The target is the PhnA protein N-terminal proteobacterial domain-containing protein, a bacterial protein with this sequence: MAKGREKHQARLDAIGLLGKDLARRADKKCELCEGKGDLRPYDTAPDEEPSLDTIALFCADCRARLDGRDDPPETLRFLEIAIWNEHPPVQSSARTLIRRVDAPWARAALDML

The binder is a nanobody, with both chains numbered straight through from their first residue, and it starts as: QVQLVESGGGLVQAGASLRLSCAASGSLVGSINAIFGWYRQAPGKQRELVAAISGATDTTNYADSVKGRFTISRDRAKNMVYLQMNSLKPEDTAVYYCNFKVLIGGTIKSSWGQGTQVTVSS

This is the structural model for those sequences.
Amino acid sequence: MAKGREKHQARLDAIGLLGKDLARRADKKCELCEGKGDLRPYDTAPDEEPSLDTIALFCADCRARLDGRDDPPETLRFLEIAIWNEHPPVQSSARTLIRRVDAPWARAALDML
Amino acid sequence: QVQLVESGGGLVQAGASLRLSCAASGSLVGSINAIFGWYRQAPGKQRELVAAISGATDTTNYADSVKGRFTISRDRAKNMVYLQMNSLKPEDTAVYYCNFKVLIGGTIKSSWGQGTQVTVSS
């Protein structure tokens, strides 16, 4: 129990240390949609050491989308660019989301991958 | 606004090479949340992506039908995007379009060139 809690806190502390670099990379915007609401670090690879290659800055809406919220497809068109993002945690998250979108534009974008 | 002008198309024999050029201009051309692409459209078919290059890292991707034969590249100093097309086949015959897509404020802005014809005879 004590060692599991210390390991969890150490991970949170490591993610916290990325905060300045993450905000600078993200230009203080959601790295998926460029929205500004309640930006938080999102851990895309919990089995890997936290780094700018595993952590991204996402708004509340995009975290909810990743958690399964069903948004209208036309509000998700930003995914057409985000699936090409240079940063692995953003790219992988965008690709996860676009595969769930039932719309011709999403199928066309996936065919280009 | 981004303006795109393609050049380099023509009539060639199967097995030949061509190099397409896309001259890009406008204030957004250097944006990192952007993608340059080459698309093509053959008569009676839908426009399809041929190759794309990321605005930030020059990471590339290709349609399966052109992998190993076509190469997309970019000259950032000249704002040029190129498509080197080797080992051309009659099925590569199409109008080729340069495309630029950029994410600004959550909205995709897309610009297209007018296209350049590539015809490959057997």

Every structure and outcome below is computed by a structure prediction model, and none has been tested in the laboratory.

What happens when arginine in place of Asn61, in the binder's CDR2, is combined with asparagine in place of Gly105, in its CDR3? The pair outperforms the starting design in silico, and both substitutions are carried into the baseline. The start has no reliable predicted placement on the target, so there are no old contacts to compare. In the new model, the binder's Arg61 lies against the target's Trp84 and Met112, while the backbone of Asn105 hydrogen-bonds to the target's Glu34. Arg61 also sits near the target's Arg95, a like charge that should be unfavorable. A fair inference is that the long arginine side chain gains enough from packing to tolerate this neighbor, though the two substitutions can't be credited separately.

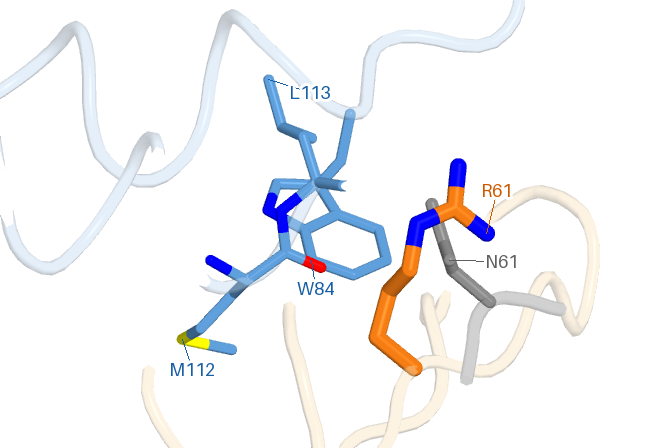
Arginine in place of Asn61, with the old side chain in gray, the new one in orange and the target's Trp84, Met112 and Leu113 in blue. These views use one predicted model apiece and draw its polar contacts as dashes; the text counts only contacts that most of the models share.

Can CDR3 take tyrosine in place of Leu103? This design underperforms the baseline in silico by a wide margin, so leucine stays. In the baseline, the binder's Leu103 nestles against the target's Glu34, Phe78 and Ile81. With tyrosine, the model no longer settles on a trustworthy placement, so there are no new contacts to read. The likely problem is size: a large aromatic ring may not fit where the more compact leucine does.

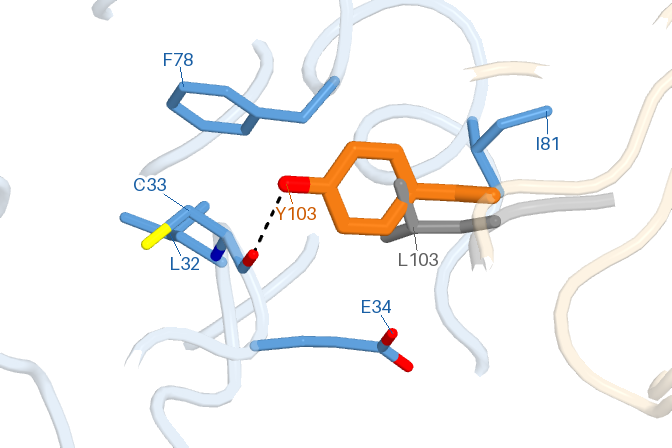
Tyrosine in place of Leu103, shown with the target's Leu32, Cys33, Glu34, Phe78 and Ile81.

What if two neighbors in CDR1 change together, with isoleucine in place of Ala34 and tyrosine in place of Ile35? The double substitution falls far short of the baseline in silico, and neither change is kept. Before it, the binder's Ala34 makes only a light contact with the target's Ile81, while Ile35 packs against both Ile81 and Trp84. Afterward, no dependable placement remains. Both new side chains are larger than the old ones, so crowding is a reasonable guess, but the design can't show which of them does the harm.

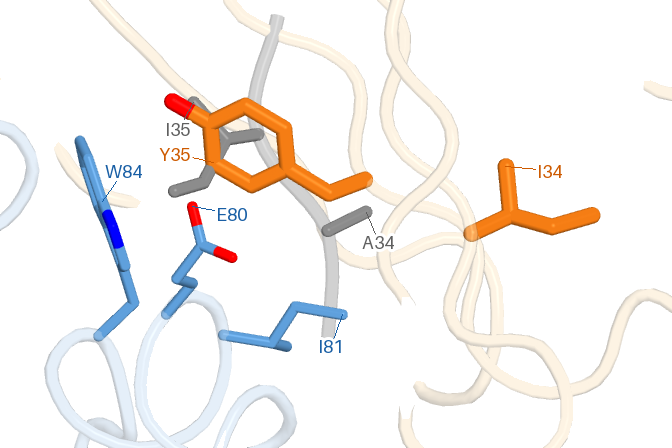
Isoleucine in place of Ala34 and tyrosine in place of Ile35, near the target's Glu80, Ile81 and Trp84.

Does it help to put glutamate in place of Arg61 in CDR2 and isoleucine in place of Asn105 in CDR3? In silico, this design underperforms the baseline heavily, and Arg61 and Asn105 remain. On charge alone, glutamate might look attractive, since it would face the target's Arg95 with an opposite charge. But the baseline's Arg61 also packs on the target's Trp84 and Met112, and the shorter glutamate may not replace that. Asn105 contributes a backbone hydrogen bond to the target's Glu34. The model gives no reliable placement for the new pair, so the loss can't be assigned to either position.

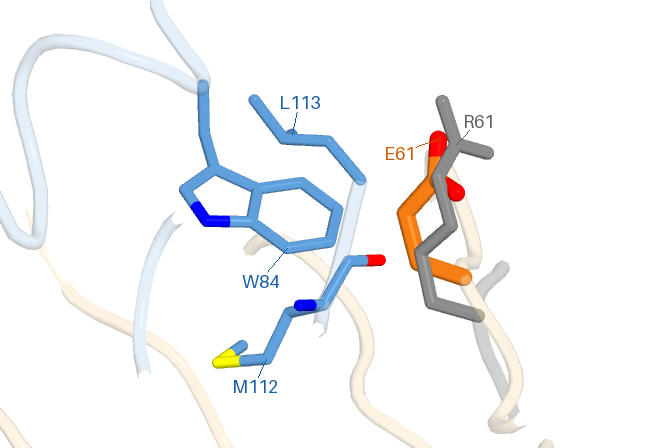
Glutamate in place of Arg61, with the target's Trp84, Met112 and Leu113.

How does CDR3 respond to tyrosine in place of Gly106? Poorly: the design is far behind the baseline in silico, and glycine is retained. Gly106 has no side chain beyond a hydrogen and only grazes the target's Cys33, Glu34 and Phe78. Once tyrosine is there, the predicted placement is no longer dependable. The inference is that a broad, rigid ring is hard to accommodate at this close approach.

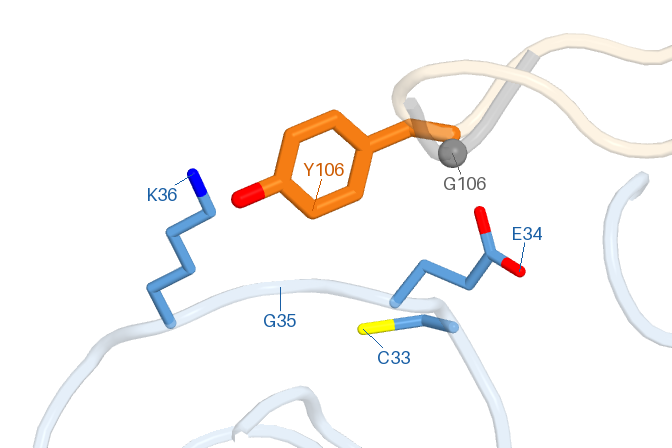
Tyrosine in place of Gly106, with the target's Cys33, Glu34, Gly35 and Lys36.

And if CDR3 instead receives lysine in place of Gly106, while CDR1 receives valine in place of Ile35? This design outperforms the baseline in silico by a wide margin, and both substitutions join it. The binder's Val35 keeps the packing that Ile35 had on the target's Ile81 and Trp84. Lys106 now packs on the target's Cys33 and Gly35, and its backbone pairs with that of Cys33 through a hydrogen bond. Elsewhere, Leu103 gains contact with Cys33 and Ile108 with the target's Glu80, while Asn105 gives up its backbone hydrogen bond to Glu34. Most of the visible gain is around Lys106, whose long, flexible side chain may fit more easily than a ring, but the pair shares the credit.

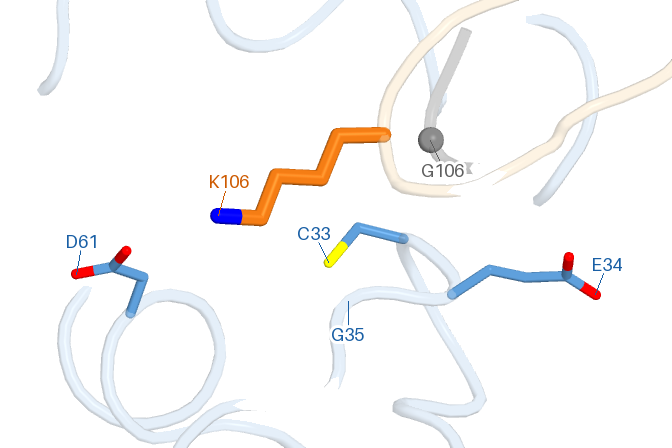
Lysine in place of Gly106, with the target's Cys33, Glu34, Gly35 and Asp61.

What do two more nonpolar side chains do, phenylalanine in place of Asn33 in CDR1 and leucine in place of Thr59 in CDR2? In silico, the design performs about level with the baseline, which therefore stays as it is. The binder's Asn33 hydrogen-bonds to the target's Glu34 and packs on it; Phe33 gives up the hydrogen bond but packs on both Glu31 and Glu34. Leu59 touches the target's Trp84 as lightly as Thr59 did. Asn105 recovers its backbone hydrogen bond to Glu34, while Ala56 loses its packing on the target's Glu86. These gains and losses may roughly cancel.

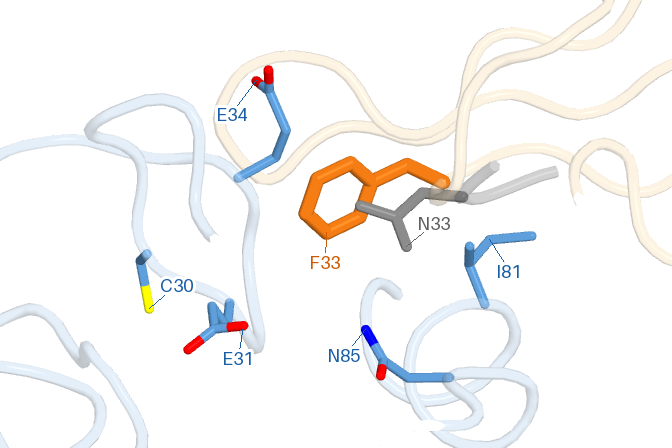
Phenylalanine in place of Asn33, with the target's Cys30, Glu31, Glu34, Ile81 and Asn85.

Is there any use in trimming a single carbon from CDR3, with valine in place of Ile108? The slimmer design outperforms the baseline in silico, and Val108 is carried forward. The contacts do not explain why. The binder's Ile108 packs on the target's Phe78, Glu80 and Ile81, whereas Val108 keeps only Ile81, and Ala56 loses its packing on Glu86. Perhaps the smaller side chain relieves some crowding, but the model doesn't show this directly. The case is a useful reminder that more contact does not always mean a better prediction.

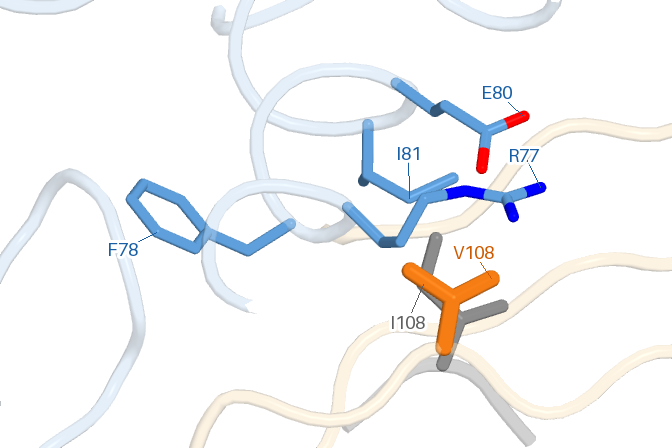
Valine in place of Ile108, with the target's Arg77, Phe78, Glu80 and Ile81.

Could an aromatic ring without a hydroxyl group serve in CDR3, as phenylalanine in place of Leu103? The design underperforms the baseline in silico by a large margin, and Leu103 is kept. That leucine packs on the target's Cys33, Glu34, Phe78 and Ile81, whereas the phenylalanine version has no dependable placement. Tyrosine fared the same way here, so the hydroxyl group is not needed to explain the trouble. The bulk of the ring is the simpler inference.

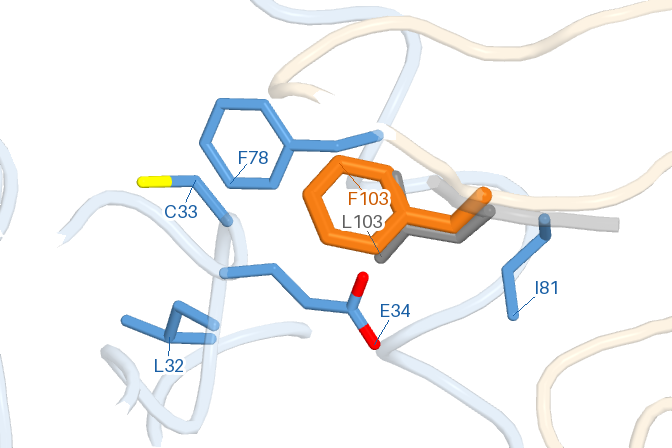
Phenylalanine in place of Leu103, with the target's Leu32, Cys33, Glu34, Phe78 and Ile81.

What follows from aspartate in place of Asn33 in CDR1, together with valine in place of Ala56 in CDR2? In silico, the pair falls well below the baseline, and neither substitution is adopted. The binder's Asn33 hydrogen-bonds to the target's Glu34; Asp33 instead places a second negative charge beside it. Repulsion between the two is a plausible cause. Val56 brushes the target's Glu86 much as Ala56 did, so its contacts offer no obvious explanation, though its contribution is not isolated.

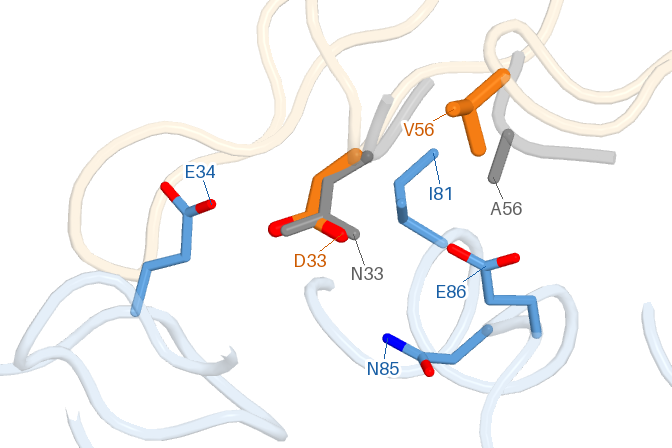
Aspartate in place of Asn33 and valine in place of Ala56, with the target's Glu34, Ile81, Asn85 and Glu86.

Would the interface accept more polar side chains, with histidine in place of Ala34 in CDR1 and glutamate in place of Val108 in CDR3? This design underperforms the baseline in silico by a wide margin, and both original residues stay. The binder's Ala34 lightly touches the target's Ile81, and Val108 packs on that same isoleucine. The new design has no reliable placement. A charged glutamate is a poor chemical match for a nonpolar neighbor, which may be part of the reason, but histidine's share is unknown.

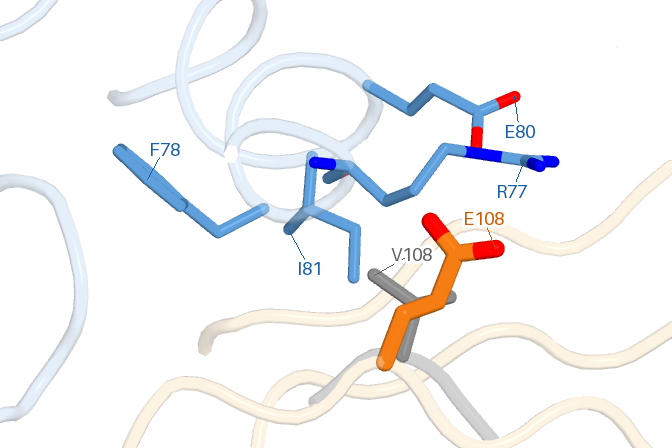
Glutamate in place of Val108, with the target's Arg77, Phe78, Glu80 and Ile81.

What becomes of the binder with phenylalanine in place of Arg61 in CDR2 and alanine in place of Leu103 in CDR3? It underperforms the baseline in silico by a large margin, so Arg61 and Leu103 remain. The model moves the binder to a different placement. Arg61 had packed on the target's Trp84, Met112 and Leu113, but Phe61 lies against Glu74 and Thr75. Leu103 had packed on Cys33, Glu34, Phe78 and Ile81, but Ala103 meets Ala64, Asp67 and Arg69. Alanine offers much less nonpolar surface than leucine, which may weaken the original placement, yet the two changes can't be separated.

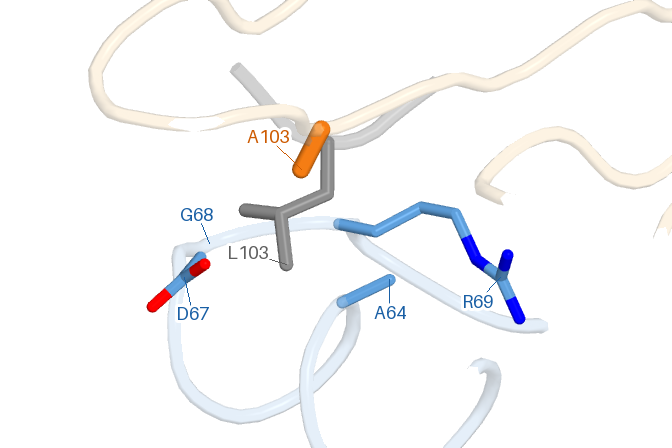
Alanine in place of Leu103, with the old binder laid onto the new pose and the target's Ala64, Asp67, Gly68 and Arg69 drawn.

Can the asparagine side chain in CDR3 be dispensed with, using valine in place of Asn105? The design is far worse than the baseline in silico, and Asn105 is kept. The binder's Asn105 only lightly touches the target's Cys33, Glu34 and Gly35. Val105 actually acquires a backbone hydrogen bond to Glu34, while neighboring Lys106 loses its packing on Gly35. That lost contact seems too small to account for the result. A nonpolar side chain near a charged glutamate may be less suitable, but this remains a tentative reading.

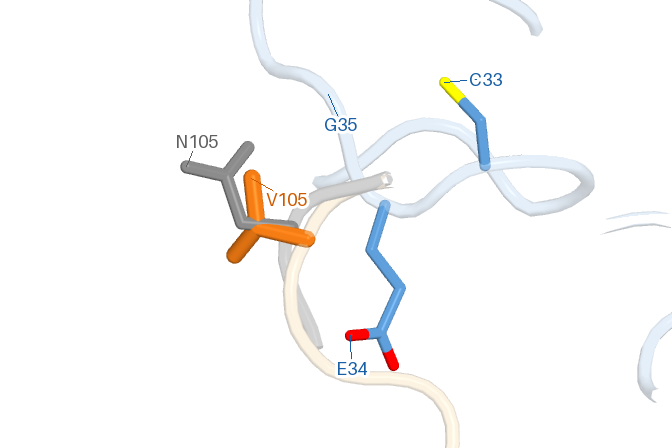
Valine in place of Asn105, with the target's Cys33, Glu34 and Gly35.

Does histidine in place of Asn33 suit CDR1? It underperforms the baseline in silico, though not by the widest margins seen here, and asparagine stays. Like the binder's Asn33, His33 hydrogen-bonds to the target's Glu34, and it packs on that residue as well. The listed contacts therefore look no poorer than before and do not explain the decline.

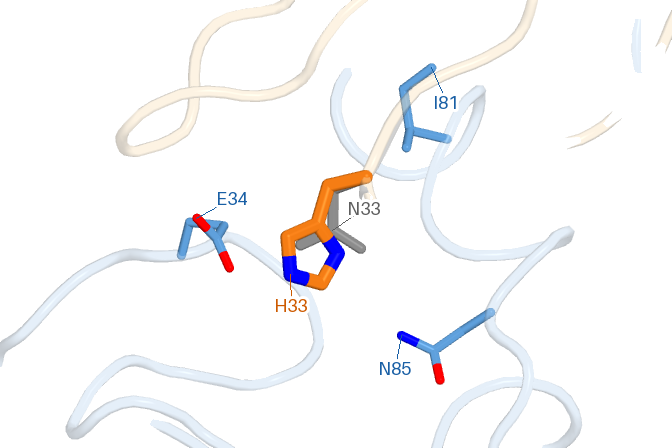
Histidine in place of Asn33, with the target's Glu34, Ile81 and Asn85.

What if CDR2 gains a positive charge through arginine in place of Ser54, alongside glycine in place of Thr59? In silico, this design trails the baseline by a wide margin, and neither substitution is retained. The binder's Arg54 keeps Ser54's packing on the target's Trp84 and adds a salt bridge with Glu86. Gly59 loses the slight contact that Thr59 made with Trp84. The new salt bridge evidently does not rescue the prediction, and the contacts leave the size of the loss unexplained.

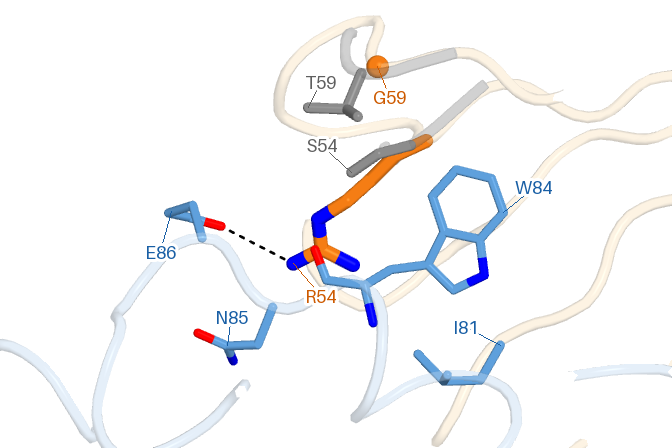
Arginine in place of Ser54 and glycine in place of Thr59, with the target's Ile81, Trp84, Asn85 and Glu86.

How does a charge-preserving change in CDR3, arginine in place of Lys101, compare? The design underperforms the baseline in silico, so Lys101 stays. The binder's lysine has only a slight contact with the target's Glu80 and Ile81, whereas Arg101 forms a salt bridge with Glu80. On paper that is a gain, so the contacts don't explain the outcome.

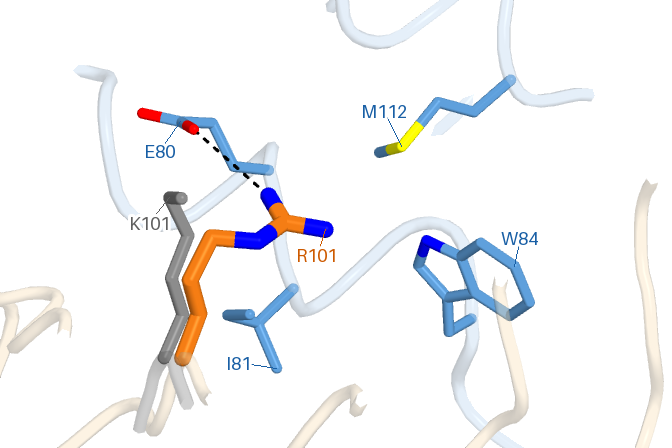
Arginine in place of Lys101, with the target's Glu80, Ile81, Trp84 and Met112.

What does phenylalanine in place of Asn33 do on its own in CDR1, now that residue 108 is valine? Alone, it underperforms the baseline in silico by a large margin, and Asn33 is kept. Phe33 packs on the target's Glu34 but loses the hydrogen bond, and the binder's Val108 loses its packing on Ile81. A nonpolar ring can't replace asparagine's polar interaction with the charged glutamate, which may contribute. When paired earlier with Leu59, in a baseline that still had Ile108, the same substitution came out about level, so its effect seems to depend on its surroundings.

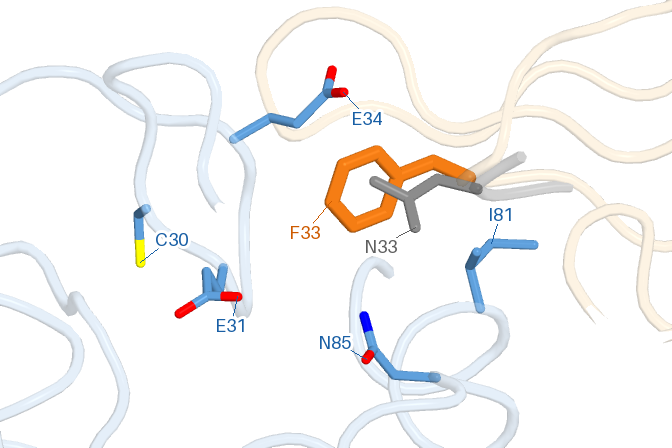
Phenylalanine in place of Asn33, with the target's Cys30, Glu31, Glu34, Ile81 and Asn85.

And leucine in place of Thr59 in CDR2, also by itself? This design underperforms the baseline in silico, and threonine remains. Leu59 brushes the target's Trp84 just as Thr59 does, so the contacts give no reason for the decline. Extra nonpolar surface brings no visible new packing here.

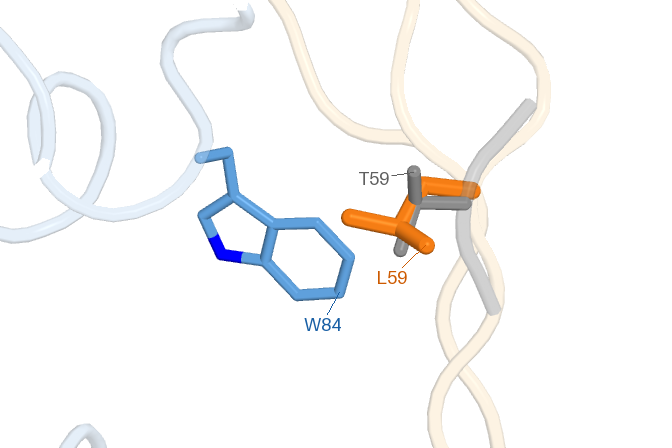
Leucine in place of Thr59, with the target's Trp84.

Can a residue away from the target matter, as with tyrosine in place of Lys109 in CDR3? The design outperforms the baseline in silico, and Tyr109 is carried forward. Neither the binder's Lys109 nor Tyr109 makes a lasting contact with the target. Any benefit must therefore be indirect, perhaps through the binder itself, but the contacts don't reveal how.

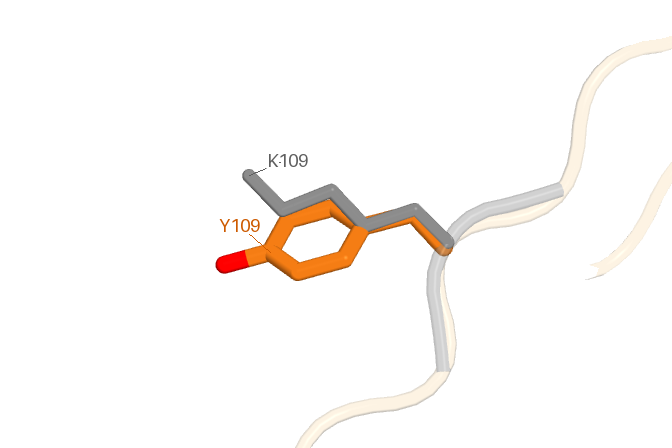
Tyrosine in place of Lys109, where no target residue is close enough to be drawn.

The best design overall carries Val35, Arg61, Asn105, Lys106, Val108 and Tyr109, and it outperforms the starting design in silico by a wide margin: QVQLVESGGGLVQAGASLRLSCAASGSLVGSINAVFGWYRQAPGKQRELVAAISGATDTTRYADSVKGRFTISRDRAKNMVYLQMNSLKPEDTAVYYCNFKVLINKTVYSSWGQGTQVTVSS

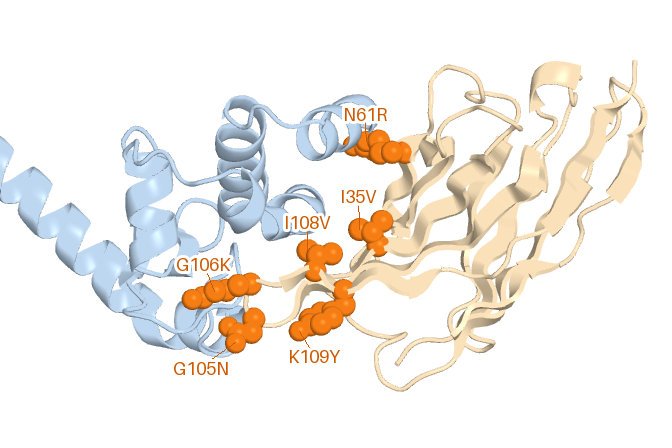
The whole final complex, with the target in pale blue, the binder in pale orange and the side chains that differ from the start as orange spheres.

What, then, does this target want from a binder? The predictions favor a compact nonpolar core. The binder's Leu103 fills a site formed by the target's Cys33, Glu34, Phe78 and Ile81; tyrosine and phenylalanine both fare badly there, and alanine does too, though only in company with Phe61. Val35 packs on Ile81 and Trp84, and Val108 on Ile81. Modest aliphatic side chains suit both positions, while the larger or charged replacements failed only as parts of pairs.

Around this core, the predictions favor polar groups near the target's Glu34. Asn33 is the preferred partner: aspartate adds a like charge, histidine does less well despite keeping the hydrogen bond, and phenylalanine is at best context-dependent. Asn105 is also preferred over valine. At position 106, a flexible lysine looks suitable and a rigid tyrosine does not, although lysine arrived together with Val35.

On the other side, a long arginine at position 61 covers Trp84 and Met112 despite the nearby Arg95; glutamate and phenylalanine were tried there only alongside other changes. Leu49, Ala52, Ser54 and Thr57 complete the predicted contact surface by meeting Met112, Trp84 and Glu86, and Thr59 is better left alone than changed to leucine.

The predictions advise against large rings in the tight CDR3 sites, negative charge beside Glu34, and the assumption that an added salt bridge must help, since Arg54 and Arg101 each gained one in designs that lost ground. Finally, Val108 and Tyr109 improve the prediction without adding target contacts, so a contact list is a guide to this interface, not a full account of it.